Editing a nanobody against a DUF2384 protein

The target is a DUF2384 domain-containing protein from Alphaproteobacteria, possibly just one domain of it.

Target sequence: MFRAVVRLFALWELTDEQASLLVDLPLRTFRRWKAGDLGRIDRDGKARLSNLMGIHKALRVIFSEPARGYRWIKAPNEAFGGRSALEIMLGGELTDLMRVRRYLDAERGSW

Starting nanobody, numbered sequentially along the chain: QVQLQESGGGLVQAGGSLRLSCAASGSTSSIETMGWYRQAPGKQRELVAVIDDAGTGYADSVKGRFTISRDNAKNTVYLQMDSLRPEDTAVYYCNADTLSEDSEDYWGQGTQVTVSS

This is the structural model for those sequences.
């Protein structure tokens, strides 16, 4: 799962600094894990990875063109007070990821 | 059941170019991303480039020098490697992924790229 999320971060064109905040790792630790020296993923880390994968899958359901989802994650959004979903997630809390995930899950239901 | 076949590796002088290819066959409809990893001697396998229907991503070490592209009709991805350096010497592996919690990763056998000074 960690390698899959790293591929997702590459497609989102995140910096290592941004990526490390989303997974709650020190930057040096994130770079070491990305280079293949993967440490133990705790419960909080697994929950973060699961929410990030869930966000991706929700965007693929909502947007027939994946590029629209990639733009959506970085674009200002009234649902987030004019901030982007990425800006919300960069708040660094698991609940920030869950907030974005829950918003997208509701959007999938509206079809 | 996805099979990946790399080609295009070899020996090249620093500053030179190579183009890698990876053809996917079998049950390819579930694949969301394709990409390239590399493993240098004494190092772990690292992401080089990734592509899906809408975008590309690159490792910082190769940005501006490497270009990933895809031919959807052939289920083939390419890695154009320009301005090669000795530190790019590695076995290059093609990867395919479904990007799900229960995701299946598919890997090629690898192709050696050697960049001499």
């Amino acid at each position: 799962m960690f390698r899959a999320v790293v591929r997702l971060f590459a497609l989102w064109e995140l910096t290592d600094e941004q990526a490390s905040l989303l997974v709650d790792l020190p930057l040096r630790t994130f770079r070491r894990w990305k280079a293949g020296d993967l440490g133990r993923i705790d419960r909080d880390g697994k929950a973060r990875l699961s929410n990030l994968m869930g966000i991706h899958k929700a965007l693929r359901v909502i947007f027939s063109e994946p590029a629209r989802g990639y733009r959506w994650i970085k674009a200002p959004n009234e649902a987030f007070g004019g901030r982007s979903a990425l800006e919300i997630m960069l708040g660094g809390e698991l609940t920030d990821l869950m907030r974005v995930r829950r918003y997208l899950d509701a959007e999938r239901g509206s079809w | 059941q996805v099979q990946l076949q790399e080609s295009g590796g070899g020996l090249v002088q620093a500053g030179g170019s190579l183009r890698l290819s990876c053809a996917a066959s079998g049950s390819t409809s579930s694949i969301e991303t394709m990409g390239w990893y590399r493993q240098a001697p004494g190092k772990q396998r690292e992401l080089v480039a990734v592509i899906d229907d809408a975008g590309t991503g690159y490792a910082d070490s190769v940005k501006g020098r490497f270009t990933i592209s895809r031919d959807n009709a052939k289920n083939t991805v390419y890695l154009q490697m320009d301005s090669l350096r000795p530190e790019d010497t590695a076995v290059y592996y093609c990867n395919a992924d479904t990007l799900s919690e229960d995701s299946e990763d598919y890997w090629g056998q690898g192709t050696q790229v050697t960049v001499s000074s």

Every structure and outcome here comes from computation, with no affinity measured.

Candidate 1. The binder's V50, in CDR2, rests against target R7 and L11, while S100, in CDR3, grazes target M53 and K57. Do V50P and S100D disrupt association with the target? Result: Yes, predicted association is severely disrupted, and no reliable binding pose emerges. Proline removes a backbone hydrogen-bond donor and may distort the strand, though the new charge at 100 could also contribute. The starting nanobody remains the working design.

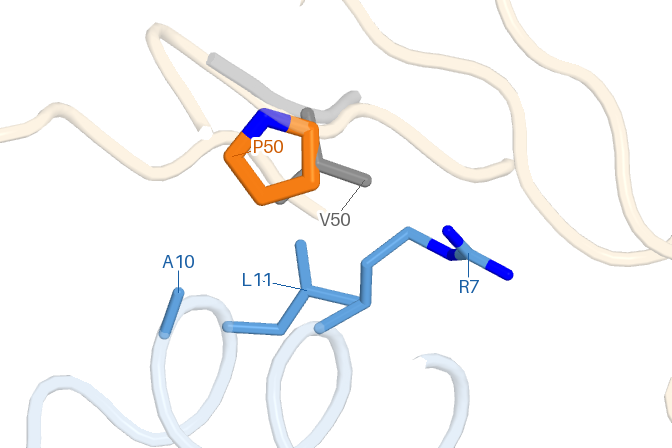
V50P beside target R7, A10 and L11, with the old side chain in gray, the new one in orange and target residues in blue. These views use one predicted model apiece and draw its polar contacts as dashes; only those that persist from model to model count as bonds in the text.

Candidate 2. Along with V50, this candidate changes G55, a CDR2 residue at the fringe of target L11 and Y70. Is there any binding benefit from V50A and G55L? Result: None. The pair is a large predicted liability, with no dependable pose, and is dropped. Alanine may leave a gap over target L11, or leucine may overfill the space at 55.

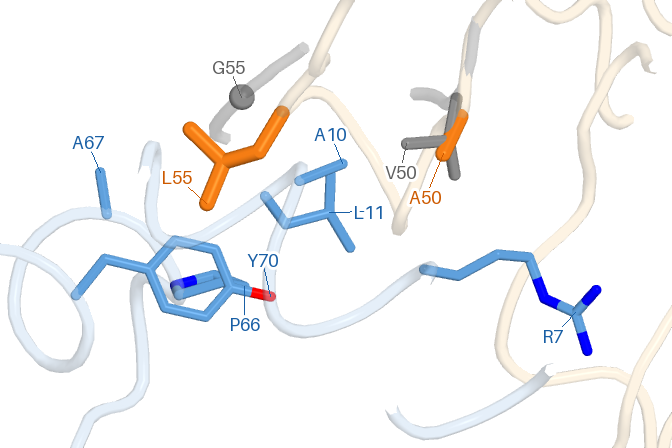
V50A and G55L near target R7, L11, A67 and Y70.

Candidate 3. In CDR3, L99 contacts target A4, M53 and H56, and its backbone hydrogen-bonds to K57. Its neighbor S100 makes only glancing contact. Do L99M and S100T undermine what the working design already does well? Result: No, they build on it, with a large predicted gain. M99 keeps the backbone bond and now lies along target A4, R7 and L8. T100 stays peripheral, and the binder's E101 settles against target S50. Flexible, unbranched methionine may follow this helix better than leucine, although threonine could share the credit. This becomes the working design.

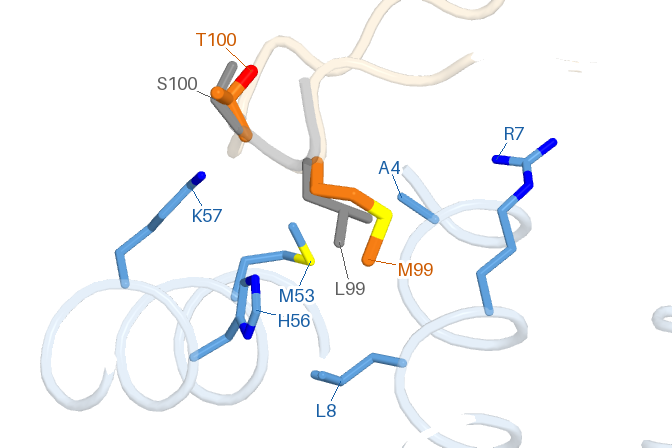
L99M and S100T with target A4, R7, L8, M53, H56 and K57.

Candidate 4. D52, in CDR2, touches target L11, hydrogen-bonds to Y70 and forms a salt bridge with R60. E101, in CDR3, touches target M1 and hydrogen-bonds to S50. Are D52Q and E101V together beneficial, detrimental or neutral? Result: Strongly detrimental in the prediction, which cannot place the binder with confidence. Glutamine cannot form the salt bridge and valine's side chain cannot hydrogen-bond, so two polar anchors are probably compromised at once. Neither edit is kept.

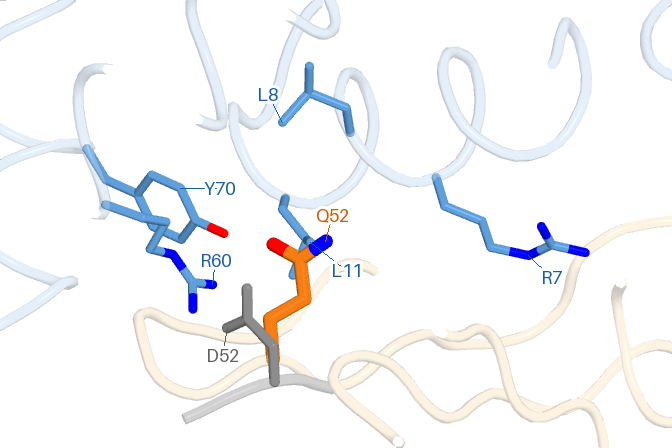
D52Q, overlaid on the working design's pose, near target L11, R60 and Y70.

Candidate 5. The binder's V50 still covers target R7 and L11, and D105, in CDR3, forms salt bridges with target R3 and R7. Do V50L and D105L make this a weaker binder? Result: Yes, it is predicted to be much weaker, with no settled pose. Leucine at 105 offers the arginines no countercharge, and leucine at 50 may fit poorly where valine sat. The working design stands.

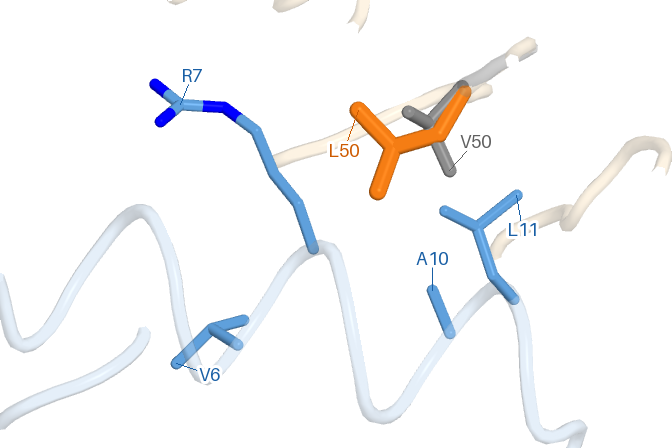
V50L, overlaid on the working design's pose, beside target V6, R7, A10 and L11.

Candidate 6. E32, in CDR1, hydrogen-bonds to target H56 and pairs with the positive charges of K57 and R60. G57, in CDR2, skims target A10 and L11. Do E32S and G57M disrupt association? Result: Yes, modelled association suffers badly and the pose becomes uncertain. Serine lacks the reach and charge to serve that basic patch, while methionine adds bulk where there was no side chain. Either could be responsible, and both are discarded.

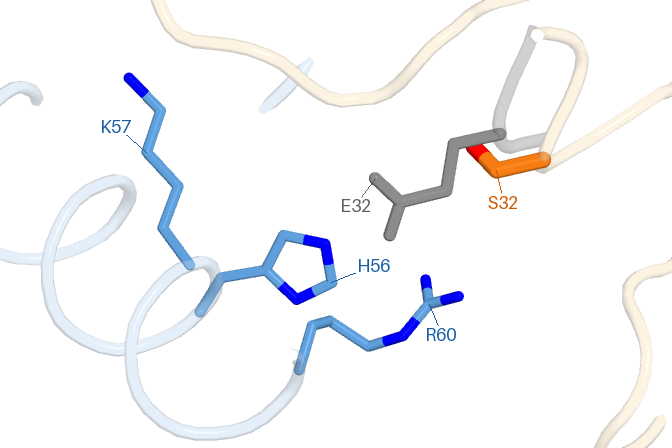
E32S facing target H56, K57 and R60.

Candidate 7. The binder's M99 lies along target A4, R7 and L8, and E101 meets target M1 and S50. Do M99E and E101I bring any binding benefit? Result: None. They are a major predicted liability and are not kept. E99 holds no lasting contact, and I101 leans on target M53 instead. A carboxylate probably suits methionine's largely nonpolar site poorly, and isoleucine cannot replace the hydrogen bond to S50.

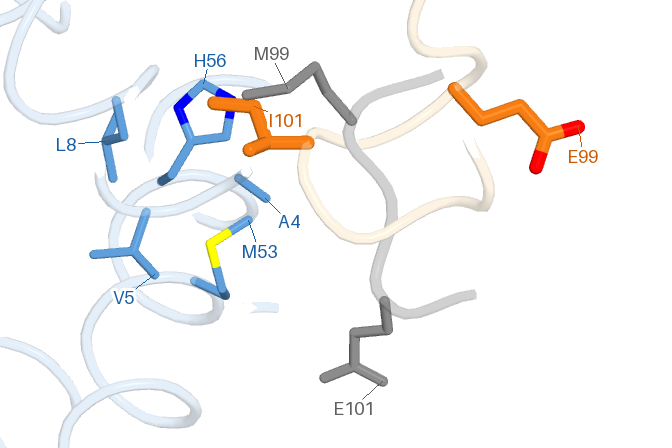
M99E and E101I near target A4, L8, M53 and H56, with the old binder overlaid on the new pose.

Candidate 8. In CDR2, T56 brushes target A10, L11 and E13, and G57 brushes the first two. Do T56H and G57I undermine the working design? Result: Yes, heavily, according to the prediction, so both are dropped. I57 reaches all three target residues, but H56 on the binder finds no steady partner. Elsewhere, E32 loses its packing against target H56, as does D52 against target Y70. The added bulk may lever the binder away from established contacts.

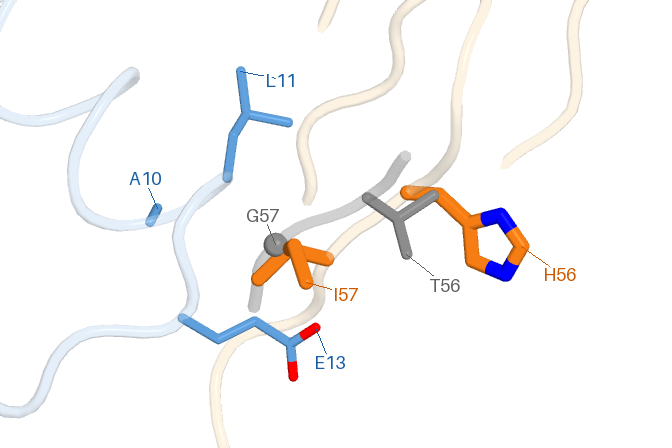
T56H and G57I beside target A10, L11 and E13.

Candidate 9. T33, in CDR1, lightly touches target R7 and L11, the residues that V50 covers. Which label fits T33W with V50S: beneficial, detrimental or neutral? Result: Detrimental, by a wide predicted margin and without a trustworthy pose. Tryptophan may be too large for this spot, and serine puts a small polar group against the target's leucine. The working design is unchanged.

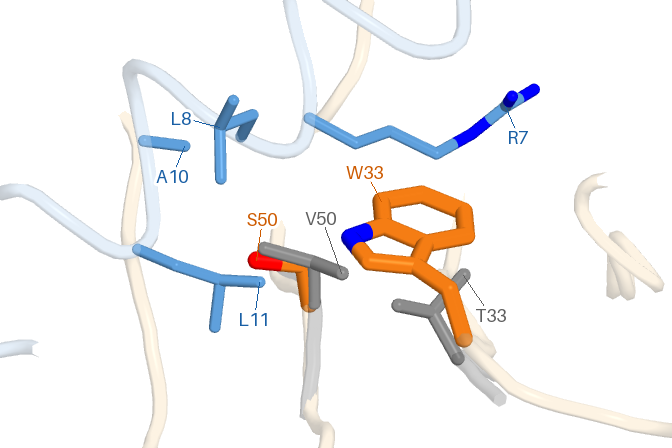
T33W and V50S, overlaid on the working design's pose, near target R7, L8, A10 and L11.

Candidate 10. The binder's E32 engages target H56, K57 and R60, while A54, in CDR2, nestles against target P66, A67 and Y70. Do E32M and A54L make a weaker binder? Result: Yes, far weaker in the prediction, which finds no convincing arrangement. Methionine has roughly glutamate's length but no charge, and leucine may crowd a site that alanine already fills. Neither goes forward.

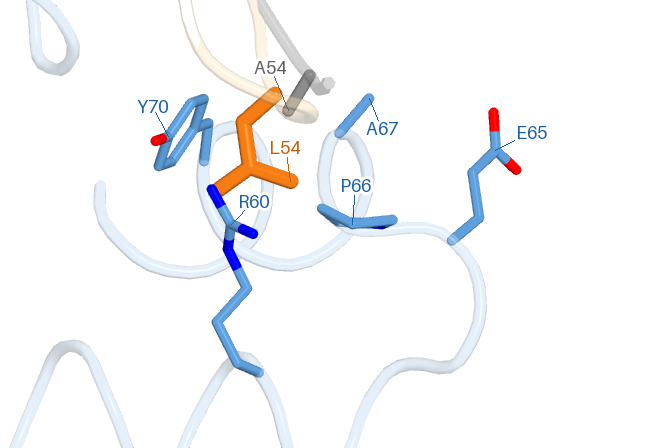
A54L, overlaid on the working design's pose, near target R60, P66, A67 and Y70.

Candidate 11. In CDR3, M99 contacts target A4, R7 and L8, and E101 hydrogen-bonds to target S50. Do M99L and E101Y disrupt association? Result: Yes, predicted association is greatly disrupted, no clear pose remains, and the pair is rejected. The starting design docked with leucine at 99, so suspicion falls partly on the bulky tyrosine. All three candidates that replace E101 have fared badly, though each carried a second edit.

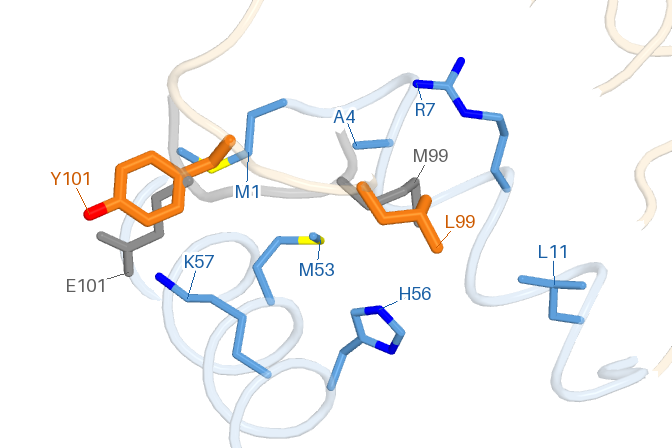
M99L and E101Y with target M1, A4, R7, M53, H56 and K57.

Candidate 12. D53, in CDR2, forms a salt bridge with target R60 and touches P66, while M99 rests along the target's first helix. Is there any benefit from D53N and M99G? Result: None. They are a predicted liability and are set aside. N53 keeps a hydrogen bond to target R60, but G99 only grazes target M53 and K57. The binder's D60 also sits near target D16, a like charge. Losing methionine's packing and softening the link to R60 are both plausible costs.

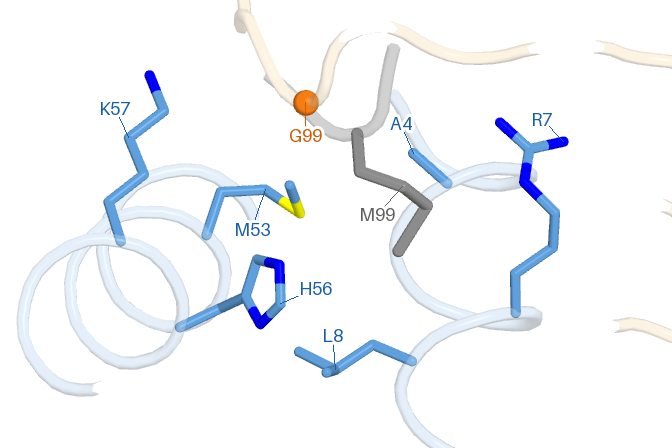
M99G with target A4, R7, L8, M53, H56 and K57.

Candidate 13. In CDR3, T98 sits at the edge of target K57, and T100 at the edge of M53 and K57. Do T98D and T100F undermine the working design? Result: Yes, the predicted loss is large and the pose unreliable, so neither is kept. Such faint contacts do not explain the result, though the edits might change the loop's shape.

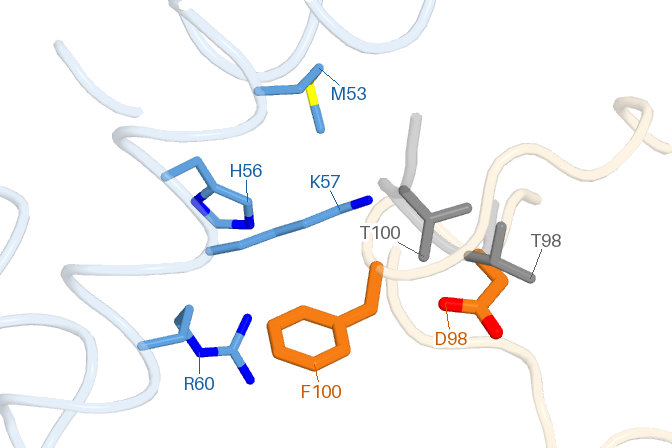
T98D and T100F near target M53, H56, K57 and R60.

Candidate 14. S30, in CDR1, has no regular contact with the target. D97, in CDR3, lies against target R7 and forms a salt bridge with it. Are S30G and D97N beneficial, detrimental or neutral? Result: Beneficial, as predicted, and they join the working design. G30 stays clear of the target, and N97 still touches R7 without the salt bridge. In the framework, Y37 gains contact with target R3 and L47 with R7, while N95 loses a hydrogen bond to R7. With D105 already supplying a countercharge, a second acid may be unnecessary, but the glycine's effect cannot be separated out.

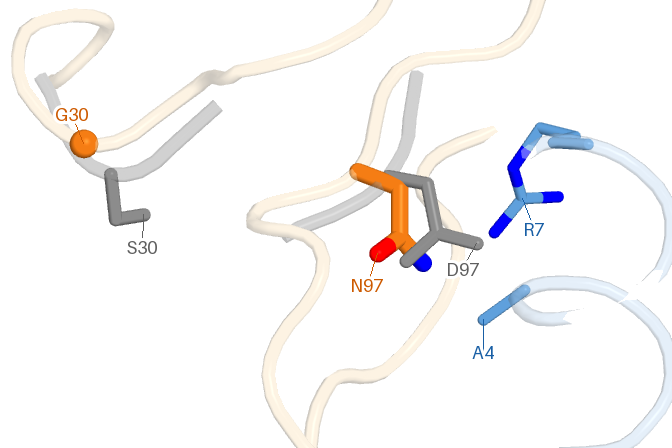
S30G and D97N, with target A4 and R7.

Candidate 15. The binder's G55 only skims target L11 and Y70, and T98 now has no persistent contact. Do G55V and T98P make this a weaker binder? Result: No, a stronger one is predicted, and both edits are carried forward. V55 fits against target L11, A67 and Y70, while P98 stays off the target. The gain comes even though D53 loses its salt bridge to target R60 and A54 leaves target P66 and A67. Valine probably fills a hydrophobic hollow, and proline may stiffen CDR3. Leucine at 55 fared badly in candidate 2, but it came with V50A.

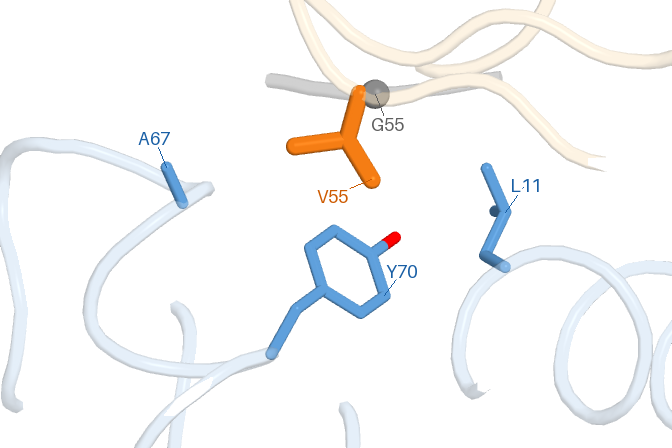
G55V beside target L11, A67 and Y70.

Candidate 16. The binder's E32 hydrogen-bonds to target H56 and forms a salt bridge with R60, while T56 brushes target A10, L11 and E13. Do E32F and T56S disrupt association? Result: Yes, predicted association is weakened, and the edits are dropped. F32 lies against target H56, R60 and P66, S56 remains marginal, and E101 loses its packing on the target's M1 and S50. An aromatic ring apparently cannot make up for glutamate's polar bonds, in keeping with the serine and methionine candidates.

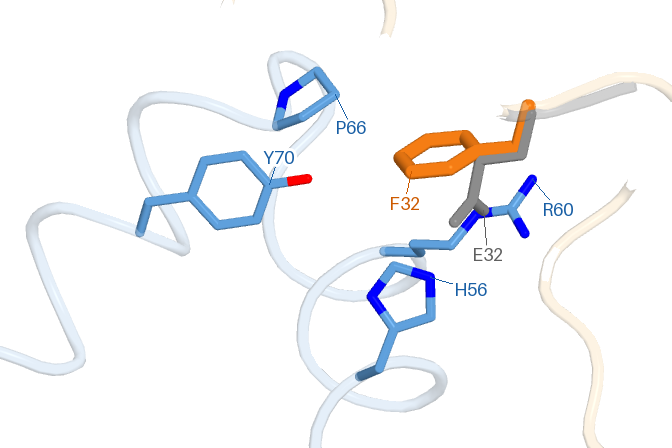
E32F with target H56, R60, P66 and Y70.

Candidate 17. The binder's V55 sits among target L11, A67 and Y70, and N97 touches target R7. Any binding benefit from V55M and N97Y? Result: None. The pair is a predicted liability and is not adopted. M55 trades target L11 and A67 for E13, although D53 and A54 recover their earlier contacts. Y97 reaches target A4 and R7, while M99 loses both and E101 loses its hydrogen bond to target S50. Tyrosine may be displacing M99, and methionine may overshoot the hollow that valine fills.

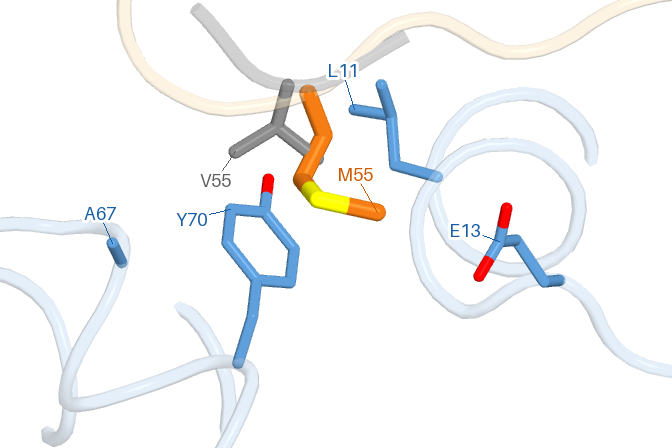
V55M near target L11, E13, A67 and Y70.

Candidate 18. The binder's T33 lightly touches target R7 and L11, and V50 is seated against both. Do T33L and V50I undermine the working design? Result: Yes, they bring a large predicted loss and are discarded. L33 and I50 both press against those two residues, but L47 and M99 lose target R7, and Y37 loses target R3. Two larger side chains on one patch probably push their neighbors out of place.

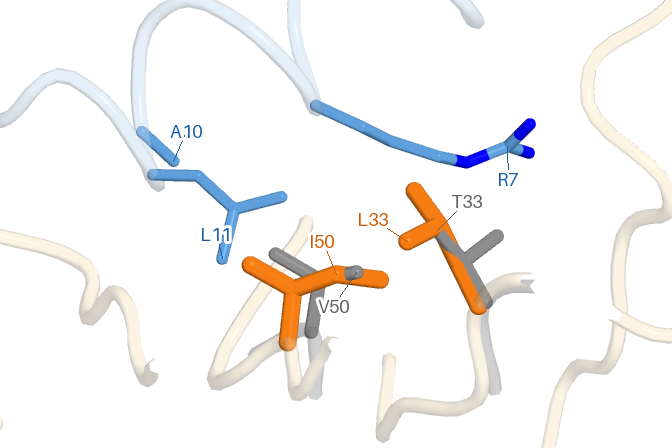
T33L and V50I beside target R7, A10 and L11.

The best design overall is candidate 15, which carries S30G, G55V, D97N, T98P, L99M and S100T. It is predicted to bind far better than the starting nanobody, with a confidently modelled interface.

Final sequence: QVQLQESGGGLVQAGGSLRLSCAASGSTSGIETMGWYRQAPGKQRELVAVIDDAVTGYADSVKGRFTISRDNAKNTVYLQMDSLRPEDTAVYYCNANPMTEDSEDYWGQGTQVTVSS

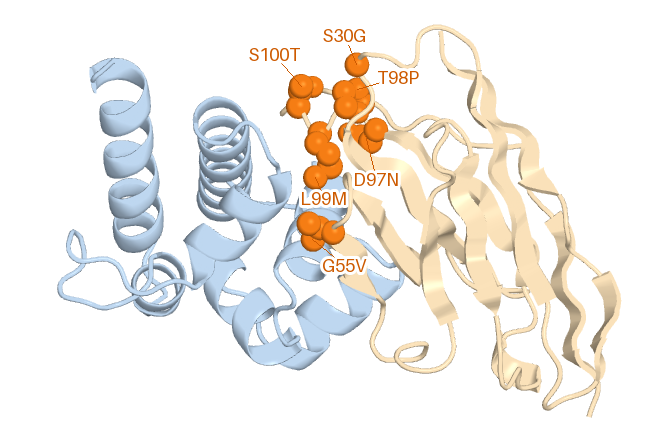
The final complex, with the target in pale blue, the binder in pale orange and side chains that differ from the start as orange spheres.

So what does this target want? The predictions favor a close, uncrowded fit along its first helix. Target R7 is the hub, met by the binder's Y37, L47, V50, N97, M99 and D105, with Y37 and W107 also covering target R3. The preferred side chains are valine at 50, a small amide at 97 and flexible methionine at 99, plus a compact valine at 55 against target L11, A67 and Y70.

Around that core, the predictions favor acids with specific partners: E32 for target H56 and R60, D52 for R60 and Y70, E101 for S50, and D105 for R3 and R7. Not every salt bridge is needed, since those from binder positions 53 and 97 disappear in improving candidates.

The predictions argue against replacing those four acids or V50, putting a charge or glycine at 99, and adding bulk at 33, 54, 57 or 97. New contacts there can cost existing ones. Because every candidate carries two edits, each single-position preference remains an inference.